Designing a nanobody against Drosophila barrier-to-autointegration factor

The surface this nanobody covers on barrier-to-autointegration factor, a small DNA-binding protein from Drosophila melanogaster, is built from short helices and the loops between them. It mixes nonpolar leucine, valine, alanine and tryptophan side chains with several acidic residues and a lysine.

The target sequence is: MSGTSQKHRNFVAEPMGNKSVTELAGIGETLGGRLKDAGFDMAYTVLGQYLVLKKDEELFKDWMKEVCHASSKQASDCYNCLNDWCEEFL

The starting nanobody is: EVQLVESGGGVVQPGGSLRLSCAASGFTFIAAIMYWYRQAAGIERELIARIYPNGNGQYVDSVKGRFTISRDNSENTMYLQMNSLRAEDTGLYYCAAYVVDVERLRAGKYWGQGTLVTVSS

Residues are numbered sequentially along each chain, not by an antibody scheme. Every structure and every effect on binding here is a computed estimate, plausible but unmeasured.

At the start, the nanobody's CDR1 and CDR2 loops meet target Glu66 and Val67, and CDR2 also reaches Asp37 and Ala38. CDR3 lies across the target from Leu53 to Glu66. Each trial mutates the best design so far, called the reference, and is compared with it. Mutations carry forward only when a variant becomes the new reference.

What does Y52F/A107S do to the starting design? Predicted binding is stronger, and this variant becomes the reference. In CDR2, Tyr52 rests against target Asp37 and Ala38 and hydrogen bonds to the Val67 backbone. Phe52 keeps the packing and, lacking the hydroxyl, makes nonpolar contact with Val67, whose backbone now bonds to binder Arg50. In CDR3, position 107 only grazes target Leu59 and Asp62 before and after, while Tyr98 stops packing against Asp62. The change at 52 seems the likelier cause, but the mutations are not tested separately.

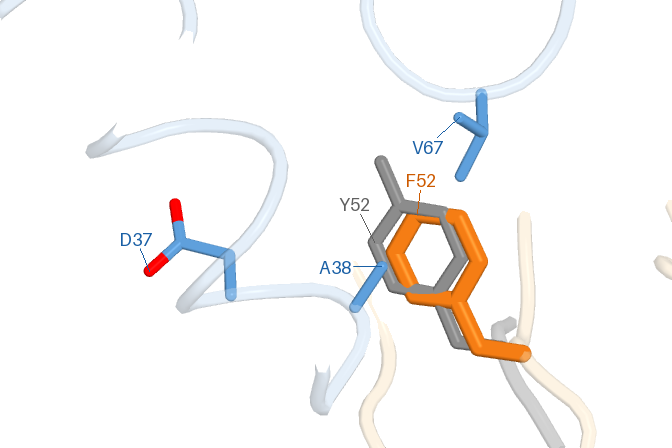
Y52F is shown with the old side chain in gray, the new one in orange, and target Asp37, Ala38 and Val67 in blue. Dashes in these pictures mark polar contacts in a single prediction; the text follows the consensus of the predictions, so the two can differ.

How does S107N fare? It is expected to reduce affinity. Where serine sits at the edge of contact, Asn107 packs against target Leu59 and Asp62 and hydrogen bonds to the latter. Elsewhere, binder Val102 trades target Lys54 for Leu59, and binder Ile33 and Phe52 lose contact with Val67 and Asp37, respectively. The larger side chain may win its local contacts by shifting the rest of the nanobody.

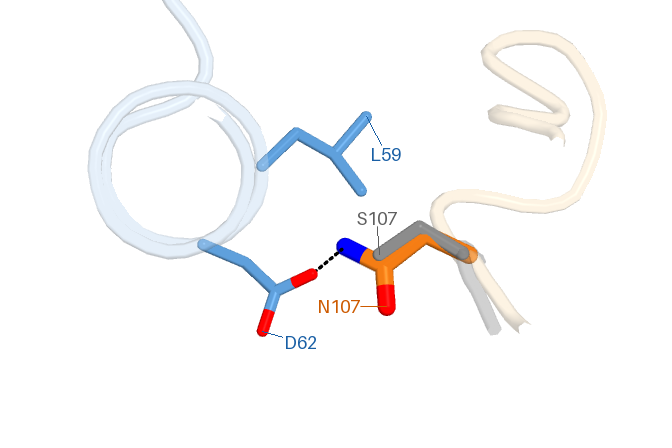
S107N is shown beside target Leu59 and Asp62.

What follows from I30S/L105R? The modelled interface improves, so both mutations pass into the reference. In CDR3, Leu105 lies against target Asp56, a nonpolar group beside a negative charge, whereas Arg105 forms a salt bridge with it. Position 30 in CDR1 makes no lasting target contact as either residue. Charge pairing is the natural explanation, although an indirect contribution from Ser30 cannot be excluded.

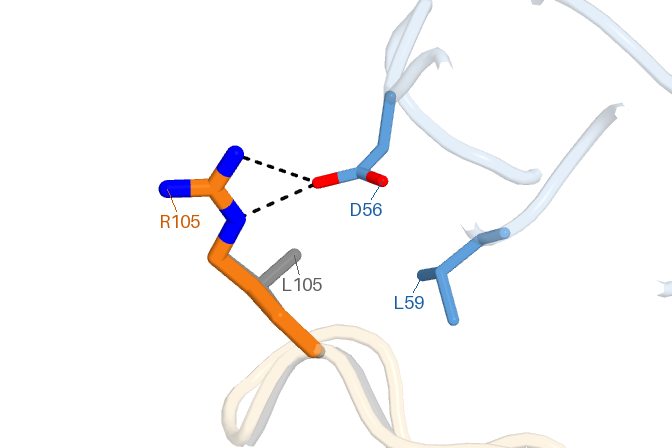
L105R appears with target Asp56 and Leu59.

What is the effect of V102L/R106T? This CDR3 pair is predicted to destabilize the complex. Val102 touches target Leu53 and Lys54, but Leu102 retains only Leu53. Position 106 merely brushes target Leu59 either way. Farther off, binder Ile33 and Phe52 lose packing, and binder Asn54 moves its backbone hydrogen bond from target Asp37 to Ala38. Leucine's shape may fit less well, though the loss of Arg106 could also matter.

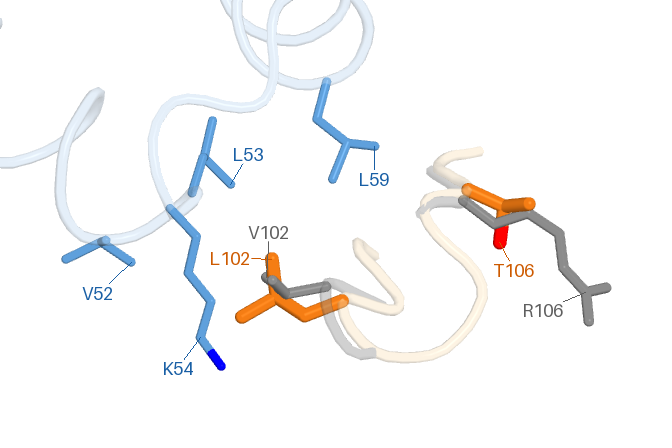
V102L/R106T is drawn with target Val52, Leu53, Lys54 and Leu59.

How does F52M compare with the reference? Predicted binding is about the same, and Phe52 stays. Methionine keeps the ring's contacts with target Ala38 and Val67 but gives up Asp37. Its neighbors rearrange with both gains and losses: binder Asn56 picks up the Ala38 backbone, for example, while binder Asn54 releases that of Asp37. A flexible nonpolar side chain can apparently stand in for the ring.

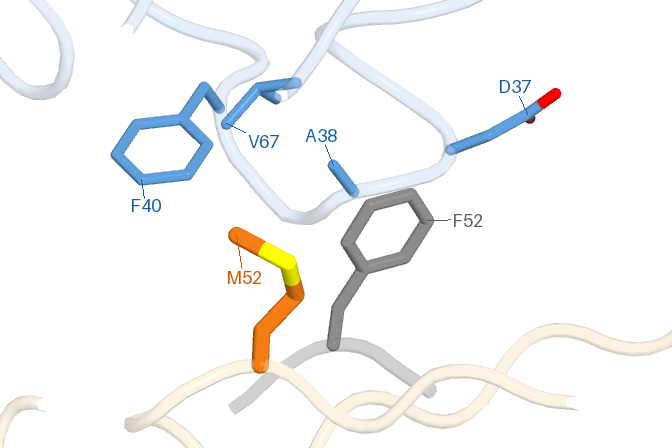
F52M is shown among target Asp37, Ala38, Phe40 and Val67.

What happens with F52Y/V102G? The modelled interface deteriorates. Tyr52 lacks phenylalanine's packing against target Val67, and binder Arg50 leaves the backbone of Glu66 and Val67 to bond with target His69. Gly102, having no side chain, only skims the target Leu53 and Lys54 surface that valine covers. Both the returning hydroxyl and the lost nonpolar bulk are plausible costs, and this trial cannot separate them.

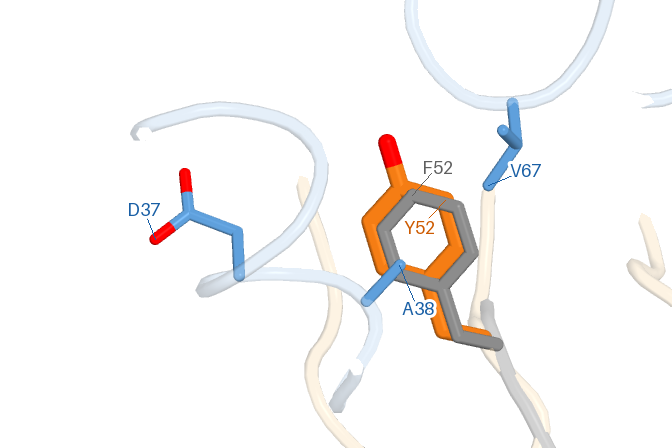
F52Y appears beside target Asp37, Ala38 and Val67.

Where does F52L leave the design? Affinity is expected to be essentially unchanged, so the reference stands. Leu52 contacts target Ala38 without phenylalanine's reach to Asp37 and Val67, while binder Asn54 adds packing and a backbone hydrogen bond at Ala38. Together with methionine, this suggests that nonpolar character matters more than exact shape at position 52.

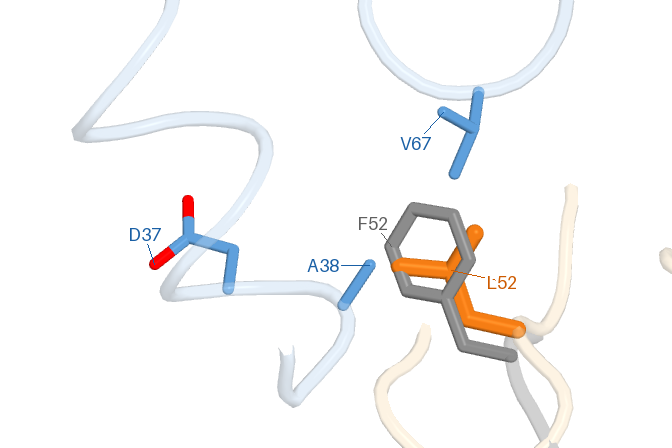
F52L is drawn with target Asp37, Ala38 and Val67.

What comes of V100I? Predicted binding is slightly stronger, and Ile100 joins the reference. Valine at this CDR3 position sits against target Leu53 and Leu59. Isoleucine, one carbon larger, keeps both and extends to Trp63. Filling this hydrophobic patch more completely probably explains the small gain, which comes even though a hydrogen bond that binder Ser107 makes to target Asp62 in the previous reference is lost.

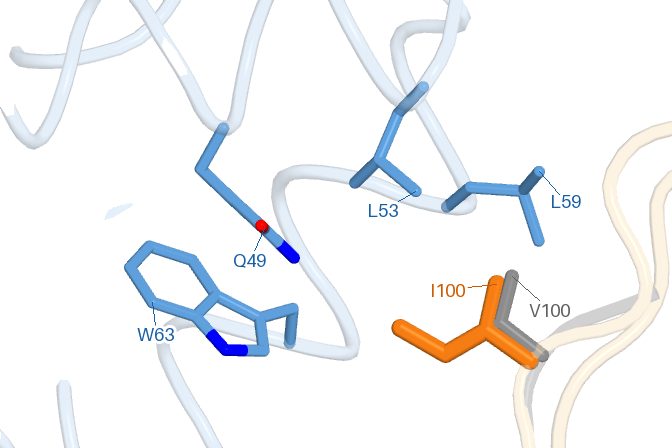
V100I is shown with target Gln49, Leu53, Leu59 and Trp63.

How does the complex respond to N54F/R106M? These mutations are predicted to destabilize it. In CDR2, Asn54 hydrogen bonds to the backbone of target Asp37, whereas Phe54 cannot make that bond and finds no stable partner. Nearby, binder Phe52 loses Asp37 and Val67, and binder Ile33 also loses Val67. Met106, like arginine, hardly meets target Leu59. Removing the small polar side chain may loosen CDR2, though the mutation at 106 could share the blame.

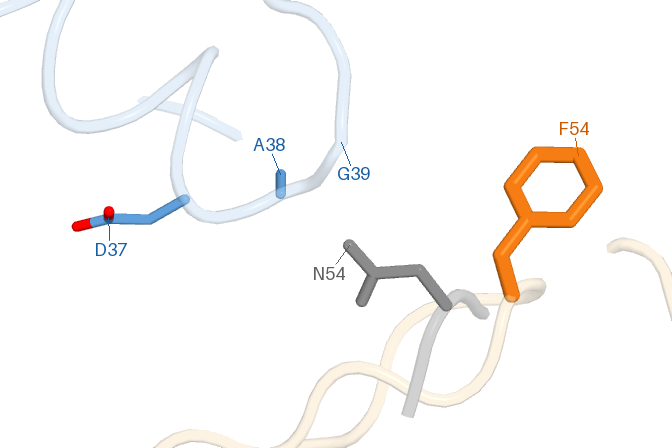
N54F appears near target Asp37, Ala38 and Gly39.

What does R104L change? The modelled interface is about as good as before, and the mutation is not kept. Although position 104 belongs to CDR3, neither arginine nor leucine engages the target consistently there. A positive charge presumably does little at an acidic surface unless it is placed close to a partner.

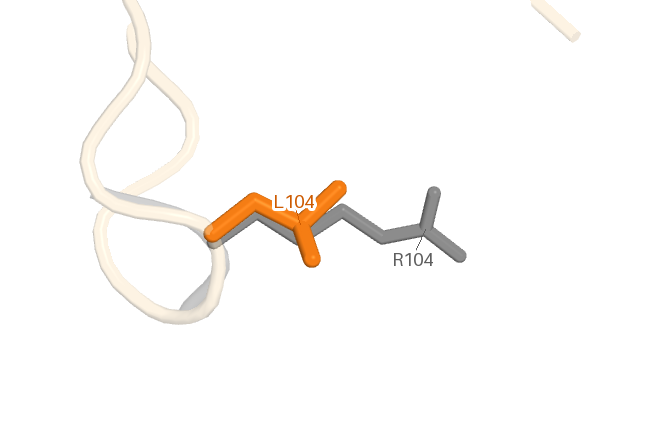
R104L is shown with no target residue near enough to draw.

What is the result of Y35K? Predicted binding is weaker. Tyr35 in CDR1 hydrogen bonds to target Glu66, and Lys35 replaces that bond with a salt bridge. Binder Tyr98 and Ser107 gain hydrogen bonds to target Asp62, but binder Ile33 and Phe52 come away from Val67, and Arg105 loses its salt bridge to target Asp56. The tyrosine ring may support the surrounding interface in a way that flexible lysine cannot, so a new charge pair need not be a net gain.

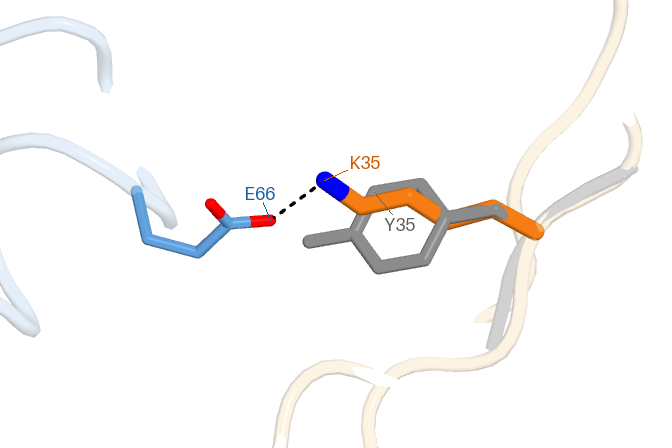
Y35K is drawn beside target Glu66.

How does Q58N turn out? Expected affinity hardly moves, and the reference keeps Gln58. This CDR2 glutamine makes only glancing contact with target Asp37, and the shorter asparagine has no regular contact at all. Binder Asn54 gains a hydrogen bond to the target Ala38 backbone, with no evident benefit. Position 58 appears peripheral.

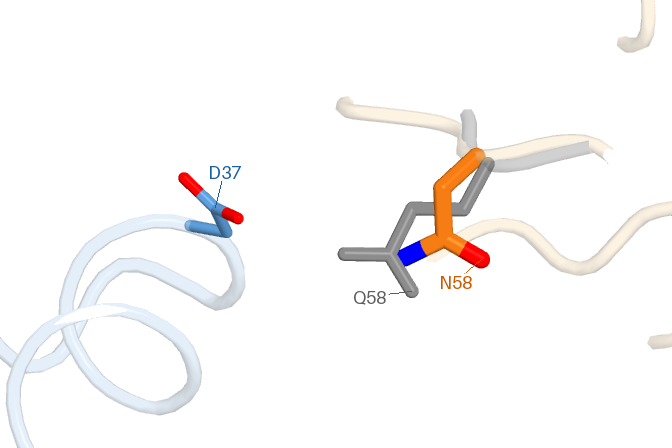
Q58N is shown with target Asp37.

What does N54L/I100S bring? The pair is expected to reduce affinity. Leu54 exchanges asparagine's hydrogen bond to the target Asp37 backbone for packing against Gly39 and Phe40. Ser100 scarcely reaches target Leu53, where isoleucine covers Leu53, Leu59 and Trp63. Binder Arg50 and Tyr98 also lose bonds to the target backbone. The added packing, including some by binder Asn56 and Val102, apparently cannot repay the lost hydrogen bonds and hydrophobic contact.

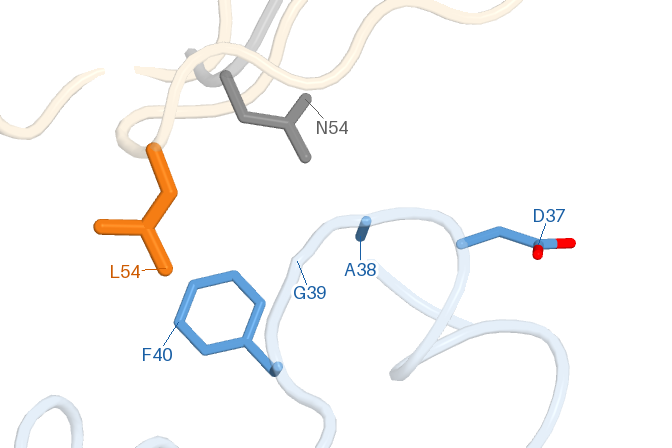
N54L appears among target Asp37, Ala38, Gly39 and Phe40.

What happens when R105K is introduced? Predicted binding holds level, and Arg105 remains in the reference. Lysine forms a salt bridge with target Asp56 just as arginine does. This supports the inference that position 105 benefits from a positive charge on a long side chain, with little preference between the two.

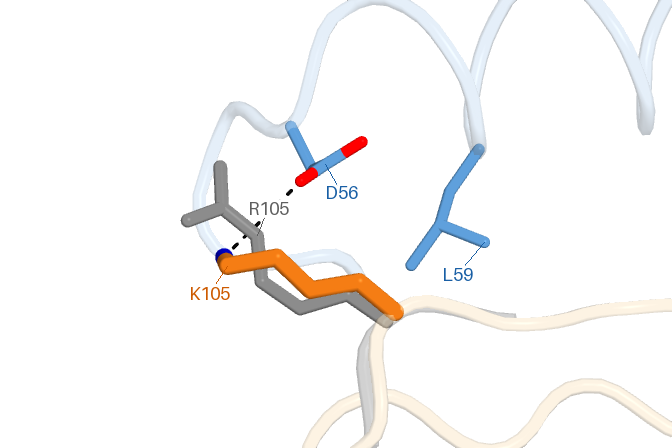
R105K is drawn with target Asp56 and Leu59.

How does I33L/V102I affect the complex? Its predicted stability is much the same, and neither mutation is carried forward. Ile102 preserves valine's contacts with target Leu53 and Lys54, perhaps because both residues branch close to the backbone. In CDR1, Leu33 only grazes target Glu66 and Val67, where isoleucine packs against Val67, and binder Tyr98 loses its bond to the Trp63 backbone. These losses seem either minor or offset.

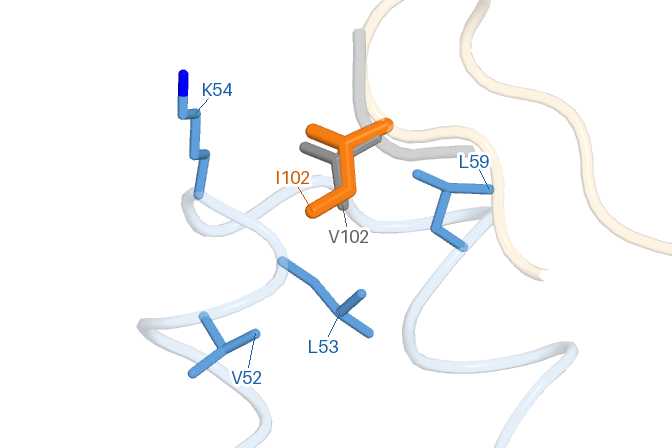
V102I is shown beside target Val52, Leu53, Lys54 and Leu59.

What is the outcome of Y35H/R106W? The modelled interface deteriorates. His35 hydrogen bonds to target Glu66 as tyrosine does, and Trp106 stays as marginal to target Leu59 as arginine. Binder Arg50 loses its bond to the Val67 backbone, while Ser107 gains one to target Asp62. These contacts do not clearly explain the result, and either mutation could be responsible.

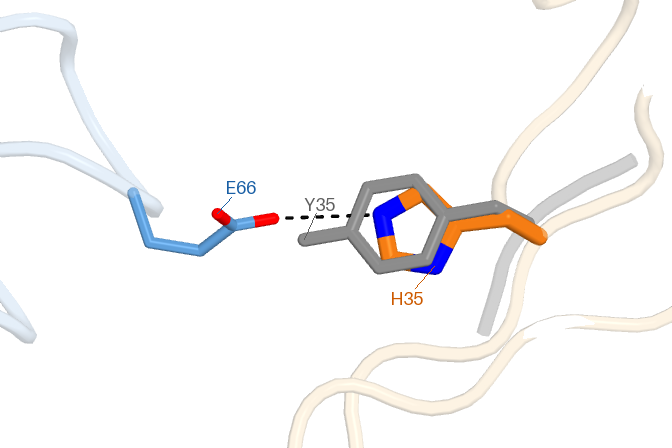
Y35H appears next to target Glu66.

What does N54H/V102F do? Predicted binding is far weaker. His54 loses asparagine's bond to the target Asp37 backbone and settles on nothing else. Binder Asn56 switches from the Asp37 backbone to that of Ala38, Phe52 trades target Asp37 for Phe40, and Ile33 leaves target Val67. Meanwhile, Phe102 adds target Leu59 to valine's contacts with Leu53 and Lys54. Larger rings in two loops may disturb how the nanobody sits, though their separate effects are unknown.

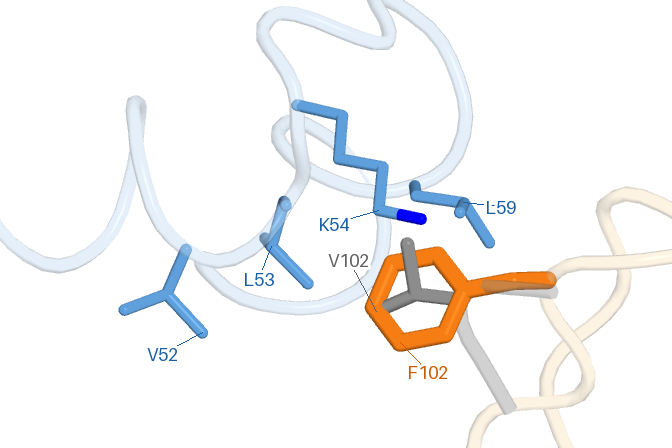
V102F is drawn with target Val52, Leu53, Lys54 and Leu59.

The best design overall carries I30S/Y52F/V100I/L105R/A107S. Its predicted binding is far stronger than that of the start, and its interface is modelled with confidence.

Its sequence is: EVQLVESGGGVVQPGGSLRLSCAASGFTFSAAIMYWYRQAAGIERELIARIFPNGNGQYVDSVKGRFTISRDNSENTMYLQMNSLRAEDTGLYYCAAYVIDVERRRSGKYWGQGTLVTVSS

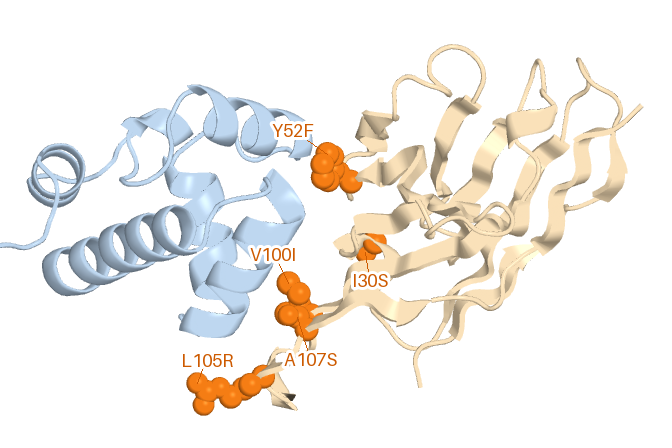
The whole final complex is shown with the target in pale blue, the binder in pale orange, and side chains that differ from the start as orange spheres.

The predictions favor a CDR3 that covers the target's hydrophobic patch with branched nonpolar side chains: isoleucine at 100 against Leu53, Leu59 and Trp63, and valine or isoleucine at 102 against Leu53 and Lys54. Binder Tyr98 lies alongside, on target Trp63 and Glu66. Around this core, binder Glu103 pairs with target Lys54, Lys109 with target Glu66, and arginine or lysine at 105 with target Asp56. Of those charged positions, only 105 is varied here.

In CDR1 and CDR2, the predictions favor tyrosine at 35 facing target Glu66 and a nonpolar residue at 52, whether phenylalanine, methionine or leucine, over target Ala38. Binder Ile33 rests on target Val67, Arg50 holds the target backbone at Glu66 and Val67, and Asn54 and Asn56 hold it at Asp37.

The models argue against lysine at binder position 35 and asparagine at 107, despite their attractive local contacts. On the less certain evidence of paired mutations, they also disfavor histidine at 35, tyrosine at 52, bulky replacements for Asn54, serine at 100, glycine, leucine or phenylalanine at 102, and possibly the replacement of Arg106.